Antibody variants against ribosomal protein uL22

A protein surface that mixes exposed hydrophobic side chains with charged ones poses an awkward problem: a binder has to cover the greasy parts while compensating any charges it shields from water. The target here was such a surface on large ribosomal subunit protein uL22 from Thermosynechococcus vestitus. All structures and binding outcomes below were computed, and none came from an experiment.

Target sequence: MVSTSSPTARACAKYVRMSPHKVRRVLDQLRGRTYRDALIMLRFMPYRACEPITKVLRSAAANATHNLGLDPATLVISQAYADQGPCLKRFRPRAQGRAYQIRKPTCHITIAVAPQNTADES

Starting antibody Fv: VH: EVQLVESGGGLVQPGGSLRLSCAASGFTFSSYYMNWVRQAPGKGLEWVGQILTKKDGYTTHYAESVKGRFTISRDDSKNSLYLQMNSLKTEDTAVYYCARLGESFTTIKYWGQGTTVTVSS VL: DIVMTQTPLSLSVTPGQPASISCKSSQSLSIEDVDLGPNWVLQKPGQSPQRLIYETSKRASGVPDRFSGSGSGTDFTLKISRVEAEDVGVYYCMQVDPPPTFGQGTKLEIK

A model of the two together, with the target as the first chain:
Amino acid sequence: MVSTSSPTARACAKYVRMSPHKVRRVLDQLRGRTYRDALIMLRFMPYRACEPITKVLRSAAANATHNLGLDPATLVISQAYADQGPCLKRFRPRAQGRAYQIRKPTCHITIAVAPQNTADES
Amino acid sequence: EVQLVESGGGLVQPGGSLRLSCAASGFTFSSYYMNWVRQAPGKGLEWVGQILTKKDGYTTHYAESVKGRFTISRDDSKNSLYLQMNSLKTEDTAVYYCARLGESFTTIKYWGQGTTVTVSS
Amino acid sequence: DIVMTQTPLSLSVTPGQPASISCKSSQSLSIEDVDLGPNWVLQKPGQSPQRLIYETSKRASGVPDRFSGSGSGTDFTLKISRVEAEDVGVYYCMQVDPPPTFGQGTKLEIK
């Protein structure tokens, strides 16, 4: 009855001050990649979202090492997604003391890693 | 059986343009990341850039020395890789190699024979 | 950019003797527990380059076991335990952290 899939480790960063759309375009490129390739790809990419994503990815890998005894060199990204968080409301002053509201989106970033069972030499 | 054949090299004046081609055979071209690497006369190897696959959105990366002047593209239906070189400088003179990546985009597994580009007045 | 410095730039070896080539990076190539160590590439006379070693010490398919790579941090070594005539050429180390860069090359000759 119980699934016997490979062990996974995950990390989540909540209330990241970015829209889920901007984060998802980076996460979509990472899904299925090895941990090594994902780290390198994130260093090439010129997107602001790469910083918080790299932090979550490294946290997931650290969890795999510390909690499951897995070798980081064998890890692949099994899940990578962002959930919509609450919008933060901000007010900007205008002339004559009038303010208006600006909505700032947030998201929650989740990354899961699992060991690679078979690897061809690349 | 994997073959990479570059063409399109030649003599061009500084400021000119040139388009290199690489014909691929012996593998499923559309599934592999591709690189350009160059070698100036009597000098060592210099990475020029790479292009990933359709799955990765055909993302490209370039060496700083060529960024903004060179454009890498591919046509998976023709099994062909391209390098468009604009605003050429004398320091761009080199043999240009087409190279196939493996499953990792950080290692180069197969190399073509090279095509020579000479930028001289 | 990470600078890769090879020594020696030229090496003359009696057949059957060992050879050793050093490559030093301007920054550490280890990130976390991931080995981003260099690739080693051989360009034989009149030929295109071919891969020998990747990830510091992993031999590419078809490369004889007399070739070995080692090192960590900033200091890396390619060793040939017994040099043969077909080993003649120019050896390059290549680091893979963007942007990838090569060492200057080491020309191996038989004396």

Numbering runs sequentially along each chain, without an antibody scheme. Binder residues are marked heavy or light, and all others belong to the target. Each variant was compared with its parent, the best design up to that point.

1. The variant with heavy D to Q at position 56, heavy F to R at position 105 and light S to K at position 61 was modelled as a weaker binder. Neither it nor the starting design could be placed reliably on the target, so contacts offered no explanation.

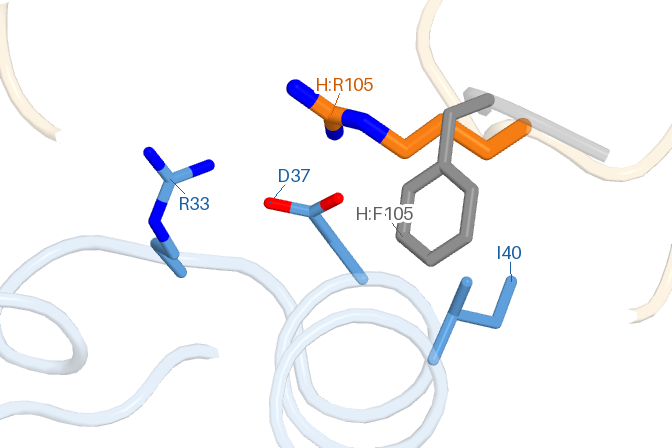
Heavy F to R at position 105 near R33, D37 and I40, with the old binder overlaid on the new pose, the old side chain gray, the new one orange and target residues blue. Only one of the repeated predictions is pictured each time, with dashes for its possible hydrogen bonds; the discussion ignores those that don't recur across predictions.

2. Swapping in heavy D to S at position 56 and heavy E to R at position 103 left predicted binding about the same. Despite the sizeable shift toward positive charge, the binding mode stayed uncertain, and the parent was retained.

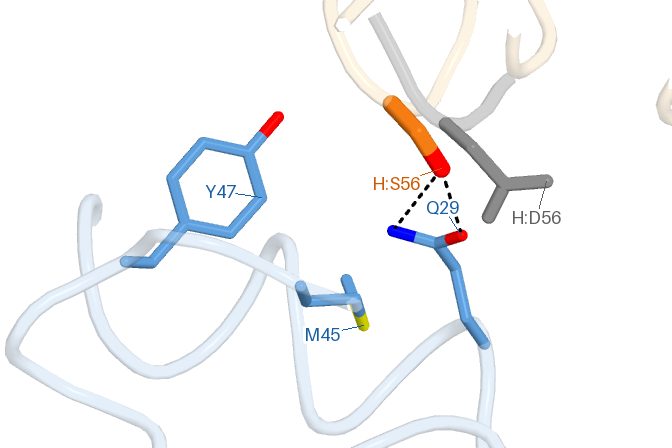
Heavy D to S at position 56 near Q29, M45 and Y47, old binder overlaid on the new pose.

3. For heavy K to S at position 55, heavy E to S at position 103 and light D to L at position 97, the calculations suggested poorer binding. Three charges were gone, but there was no trustworthy complex to interpret. The starting design remained the parent.

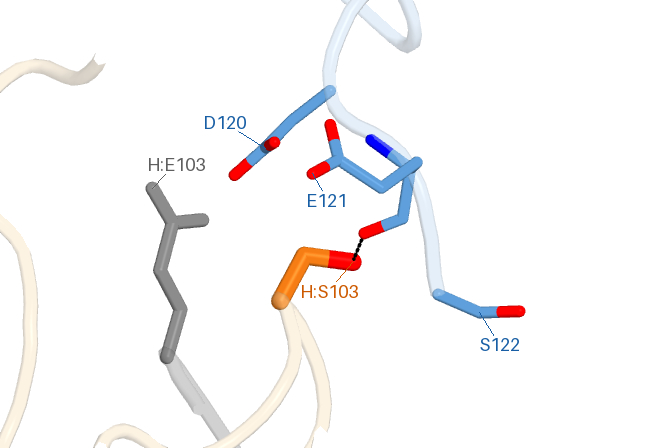
Heavy E to S at position 103 beside D120, E121 and S122.

4. The variant with light D to F at position 33 and light S to R at position 61 was modelled as a stronger binder and became the parent. A defined pose emerged, with light F33 in CDR-L1 lying against Y35, R36, P72 and A73. Light R61 found no consistent partner, making the ring the likelier contributor, though neither mutation was tested alone.

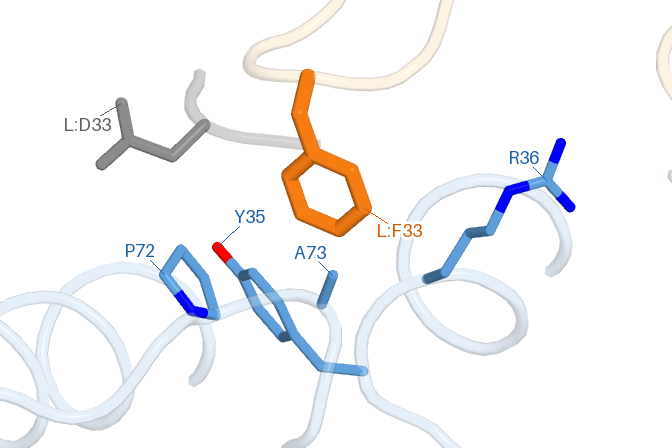
Light D to F at position 33 among Y35, R36, P72 and A73.

5. Introducing heavy F to L at position 105 and light F to D at position 33 gave an equally good predicted binder, which was not kept. The pose shifted, and light D33 only grazed P72. Heavy L105 in CDR-H3 preserved the packing against D37 and I40 and added a backbone hydrogen bond to D37, perhaps compensating.

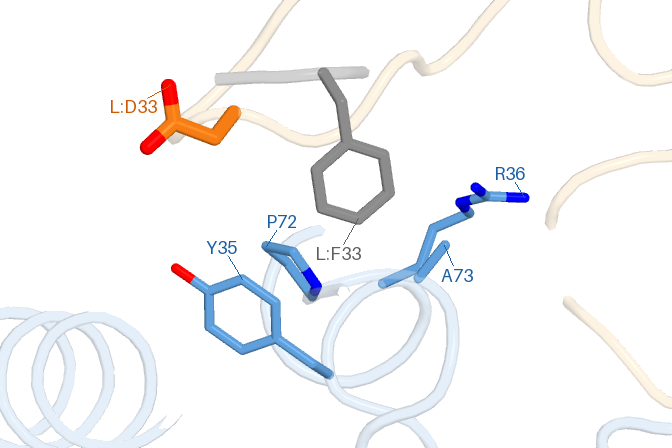
Light F to D at position 33 among Y35, R36, P72 and A73.

6. Evaluating heavy F to N at position 105, light V to L at position 96 and light D to T at position 97 suggested unchanged binding, so the parent stayed. Heavy N105 made only glancing contacts, and light T97 traded the R43 salt bridge for packing against F44. New hydrogen bonds from CDR-H2 to Q29 in the shifted pose may have offset those losses.

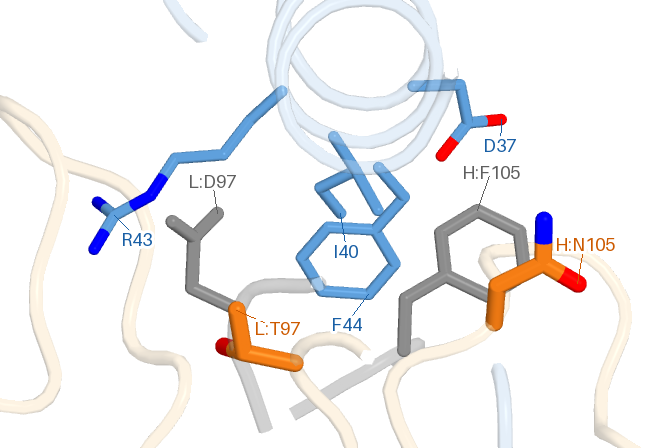
Heavy F to N at position 105 and light D to T at position 97, with D37, I40, R43 and F44.

7. The variant combining heavy G to S at position 57, heavy F to L at position 105 and light V to T at position 96 was predicted to bind more strongly and was carried forward. Where the phenylalanine had met D37 and I40, heavy L105 nestled against I40, M41 and F44, plausibly a better hydrophobic match. Heavy S57 lost a backbone hydrogen bond to Q29, while light T96 remained peripheral. Individual contributions could not be separated.

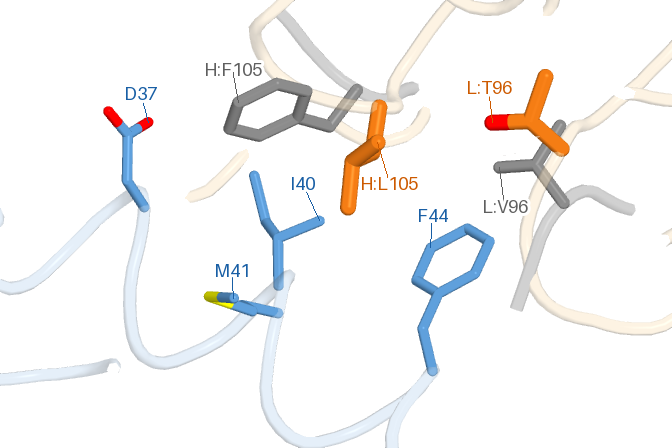
Heavy F to L at position 105 and light V to T at position 96, with D37, I40, M41 and F44.

8. Swapping in light L to I at position 36 and light R to S at position 61 left computed binding about level, and neither was retained. Light I36 exchanged one hydrophobic partner, I40, for another, F44. Light position 61 had no lasting contact with either side chain.

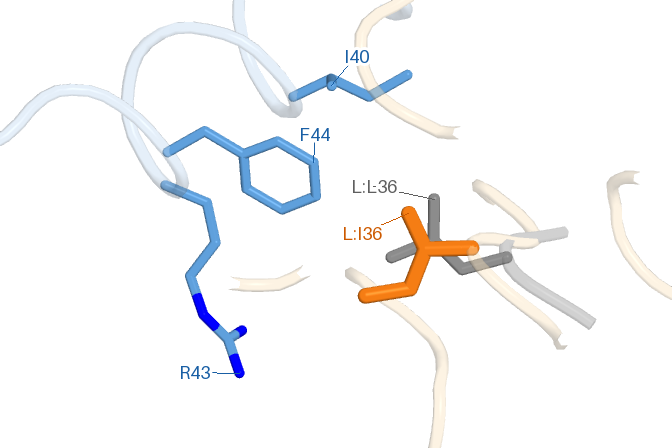
Light L to I at position 36 near I40, R43 and F44.

9. For heavy D to N at position 56, light E to G at position 32 and light F to D at position 33, the calculations suggested better binding, making this the parent. Heavy N56 switched its hydrogen bond from Y47 to Q29. Light G32 gave up the R58 salt bridge but held Y35 through its backbone, and light D33 lost the ring's packing. Gains elsewhere, including heavy L52 against F44 and heavy T106 against R36, may have outweighed these costs.

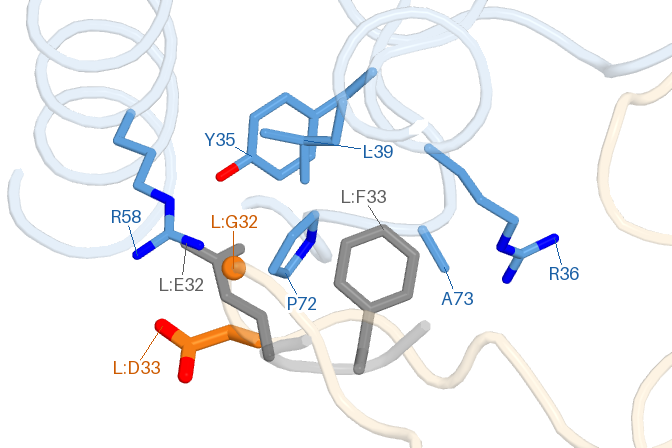
Light E to G at position 32 and F to D at position 33, with Y35, R36, R58 and P72.

10. The variant with heavy T to D at position 106, heavy K to R at position 109 and light A to T at position 60 was modelled as a far weaker binder and dropped. No reliable pose remained. Heavy T106 had rested against R36, while the other two only brushed the target's tail. Aspartate might look complementary to arginine, but possibly could not replace that packing.

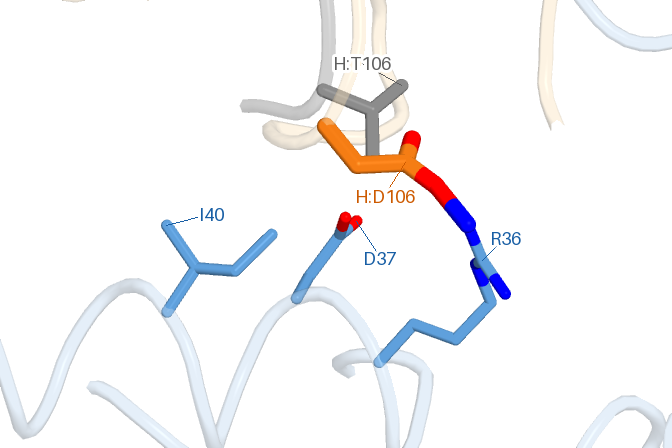
Heavy T to D at position 106 near R36, D37 and I40.

11. Introducing heavy L to K at position 52 and heavy L to F at position 105 made predicted binding much weaker, so the parent stood. Both leucines had contacted F44, and the pose became uncertain without them. Earlier complexes had accommodated heavy F105, which put more suspicion on the charged lysine.

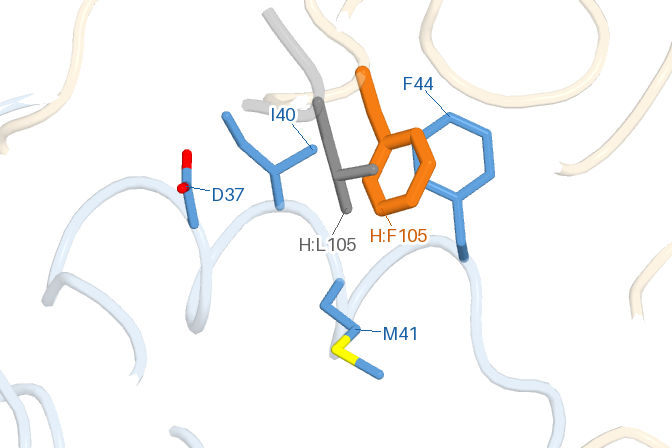
Heavy L to F at position 105 among D37, I40, M41 and F44.

12. Evaluating heavy L to P at position 101 and light G to P at position 32 suggested far poorer binding, and both were discarded. The complex was no longer well defined. Heavy L101 had only skimmed F44, but light G32 had made a backbone hydrogen bond to Y35. Proline restricts the backbone and lacks an amide hydrogen, so either loop may have been distorted.

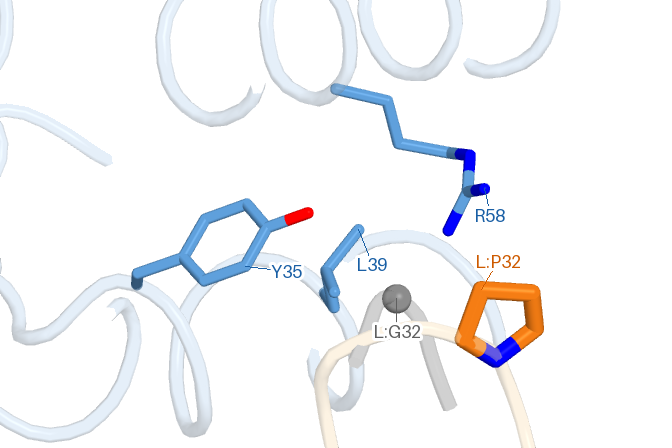
Light G to P at position 32 near Y35, L39 and R58.

13. The variant with light G to W at position 32, light Y to R at position 54 and light P to L at position 98 was modelled as about equal to the parent, which stayed. Light W32 replaced the Y35 hydrogen bond with packing against L39, T54 and R58. Light R54, in the framework, exchanged E121 and S122 contacts for a D120 salt bridge, and light L98 kept F44 but lost R43. These trades apparently cancelled.

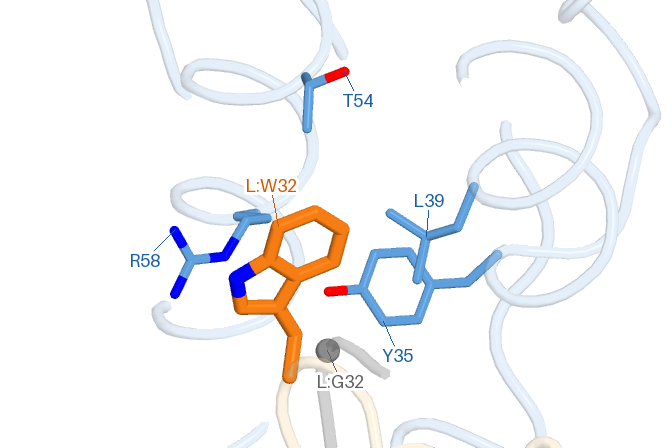
Light G to W at position 32 with target Y35, L39, T54 and R58.

14. Swapping in heavy L to R at position 52 and heavy K to L at position 55 left a much weaker predicted binder, which was rejected. The original CDR-H2 residues had lain against F44 and Q29 respectively, and the variant had no dependable pose. Together with variant 11, this hinted that positive charge suited heavy position 52 poorly.

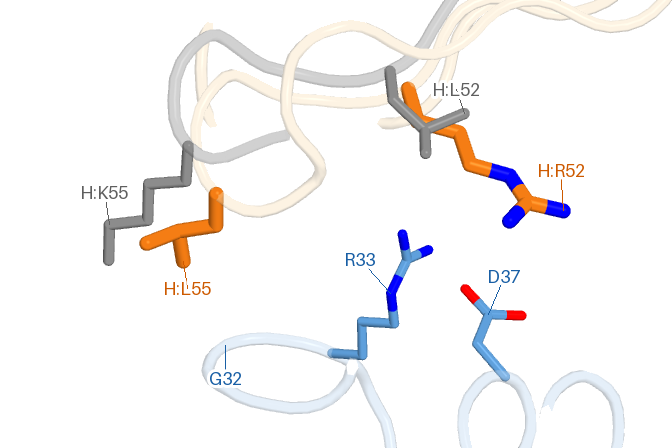
Heavy L to R at position 52 and K to L at position 55 near target G32, R33 and D37, old binder overlaid on the new pose.

15. For heavy T to Y at position 107, light G to T at position 32 and light P to V at position 98, the calculations suggested poorer binding, leaving the parent in place. Heavy Y107 reached S122, light T32 hydrogen bonded to R58 instead of Y35, and light V98 lost R43. CDR-H3 also lost hydrogen bonds to D37 and E121, possibly the greater cost.

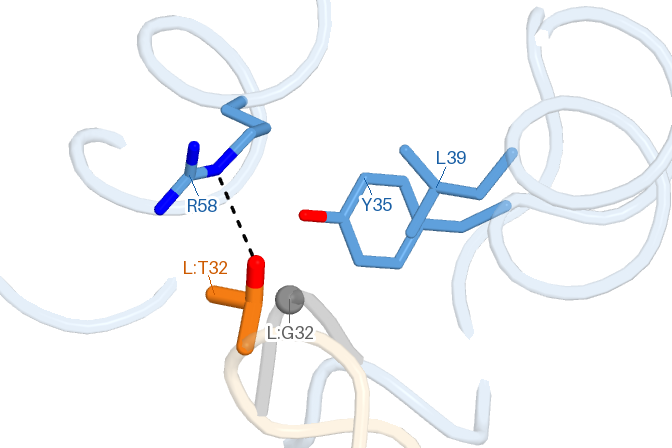
Light G to T at position 32 near Y35, L39 and R58.

16. The variant with heavy G to H at position 102 and light R to S at position 61 was modelled as a weaker binder and set aside. Unlike in variant 8, the parent's light R61 had been packing against and hydrogen bonding to S122, contacts that serine lost. Heavy H102 found no stable partner, and the shifted pose drew heavy Q50 and heavy L52 off F44. Either mutation could have been responsible.

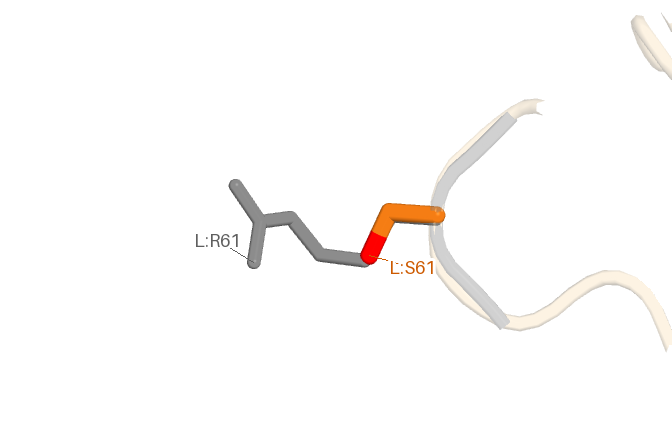
Light R to S at position 61, old binder overlaid on the new pose, with no target residue near enough to draw.

17. Introducing heavy G to S at position 102 and light L to I at position 36 produced a far stronger predicted binder, and both were kept. Heavy S102 had no persistent contact, and light I36 retained I40 but released R36. Elsewhere, heavy N56 gained M45 and Y47, and heavy L101 replaced heavy L52 against F44. The serine may have reshaped CDR-H3, but the contacts did not readily explain so large a gain.

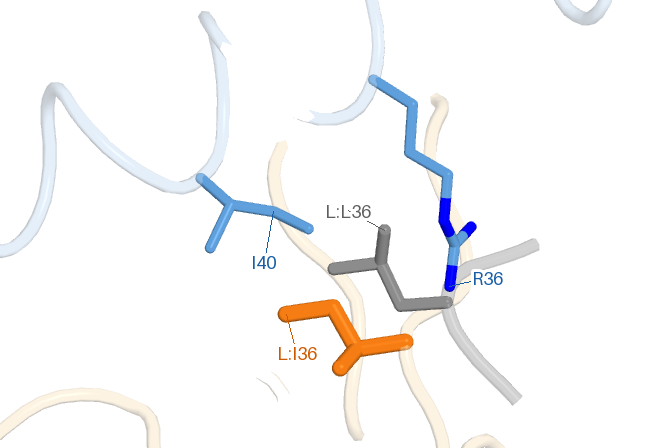
Light L to I at position 36 beside R36 and I40.

Variant 17 was the best overall, with far better predicted binding than the start and a confidently modelled interface.

Its sequence: VH: EVQLVESGGGLVQPGGSLRLSCAASGFTFSSYYMNWVRQAPGKGLEWVGQILTKKNSYTTHYAESVKGRFTISRDDSKNSLYLQMNSLKTEDTAVYYCARLSESLTTIKYWGQGTTVTVSS VL: DIVMTQTPLSLSVTPGQPASISCKSSQSLSIGDVDIGPNWVLQKPGQSPQRLIYETSKRARGVPDRFSGSGSGTDFTLKISRVEAEDVGVYYCMQTDPPPTFGQGTKLEIK

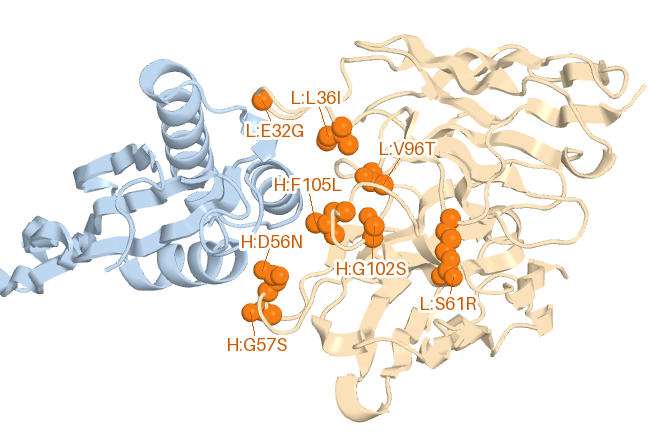
The whole final complex, with the target pale blue, the binder pale orange and side chains that differ from the start as orange spheres.

The predictions favored hydrophobic cover over the helical patch of L39, I40, M41 and F44. Aliphatic side chains supplied much of it: heavy L101, heavy L105, light I31, light V34, light I36 and light P98, with heavy Y33 and heavy Q50 also flanking F44. Around that patch, the favored design had acids at light E55 and light D97 pairing with R36 and R43. Hydrogen bonds joined heavy N56 to Q29 and Y47, heavy S104 to D37, and light D33 to Y35. A small residue was preferred at heavy position 102.

The predictions disfavored variants with positive charge at heavy position 52, aspartate at heavy position 106, or prolines at heavy position 101 and light position 32. Each came alongside other mutations, so treat these as likely hazards whose individual effects remained untested.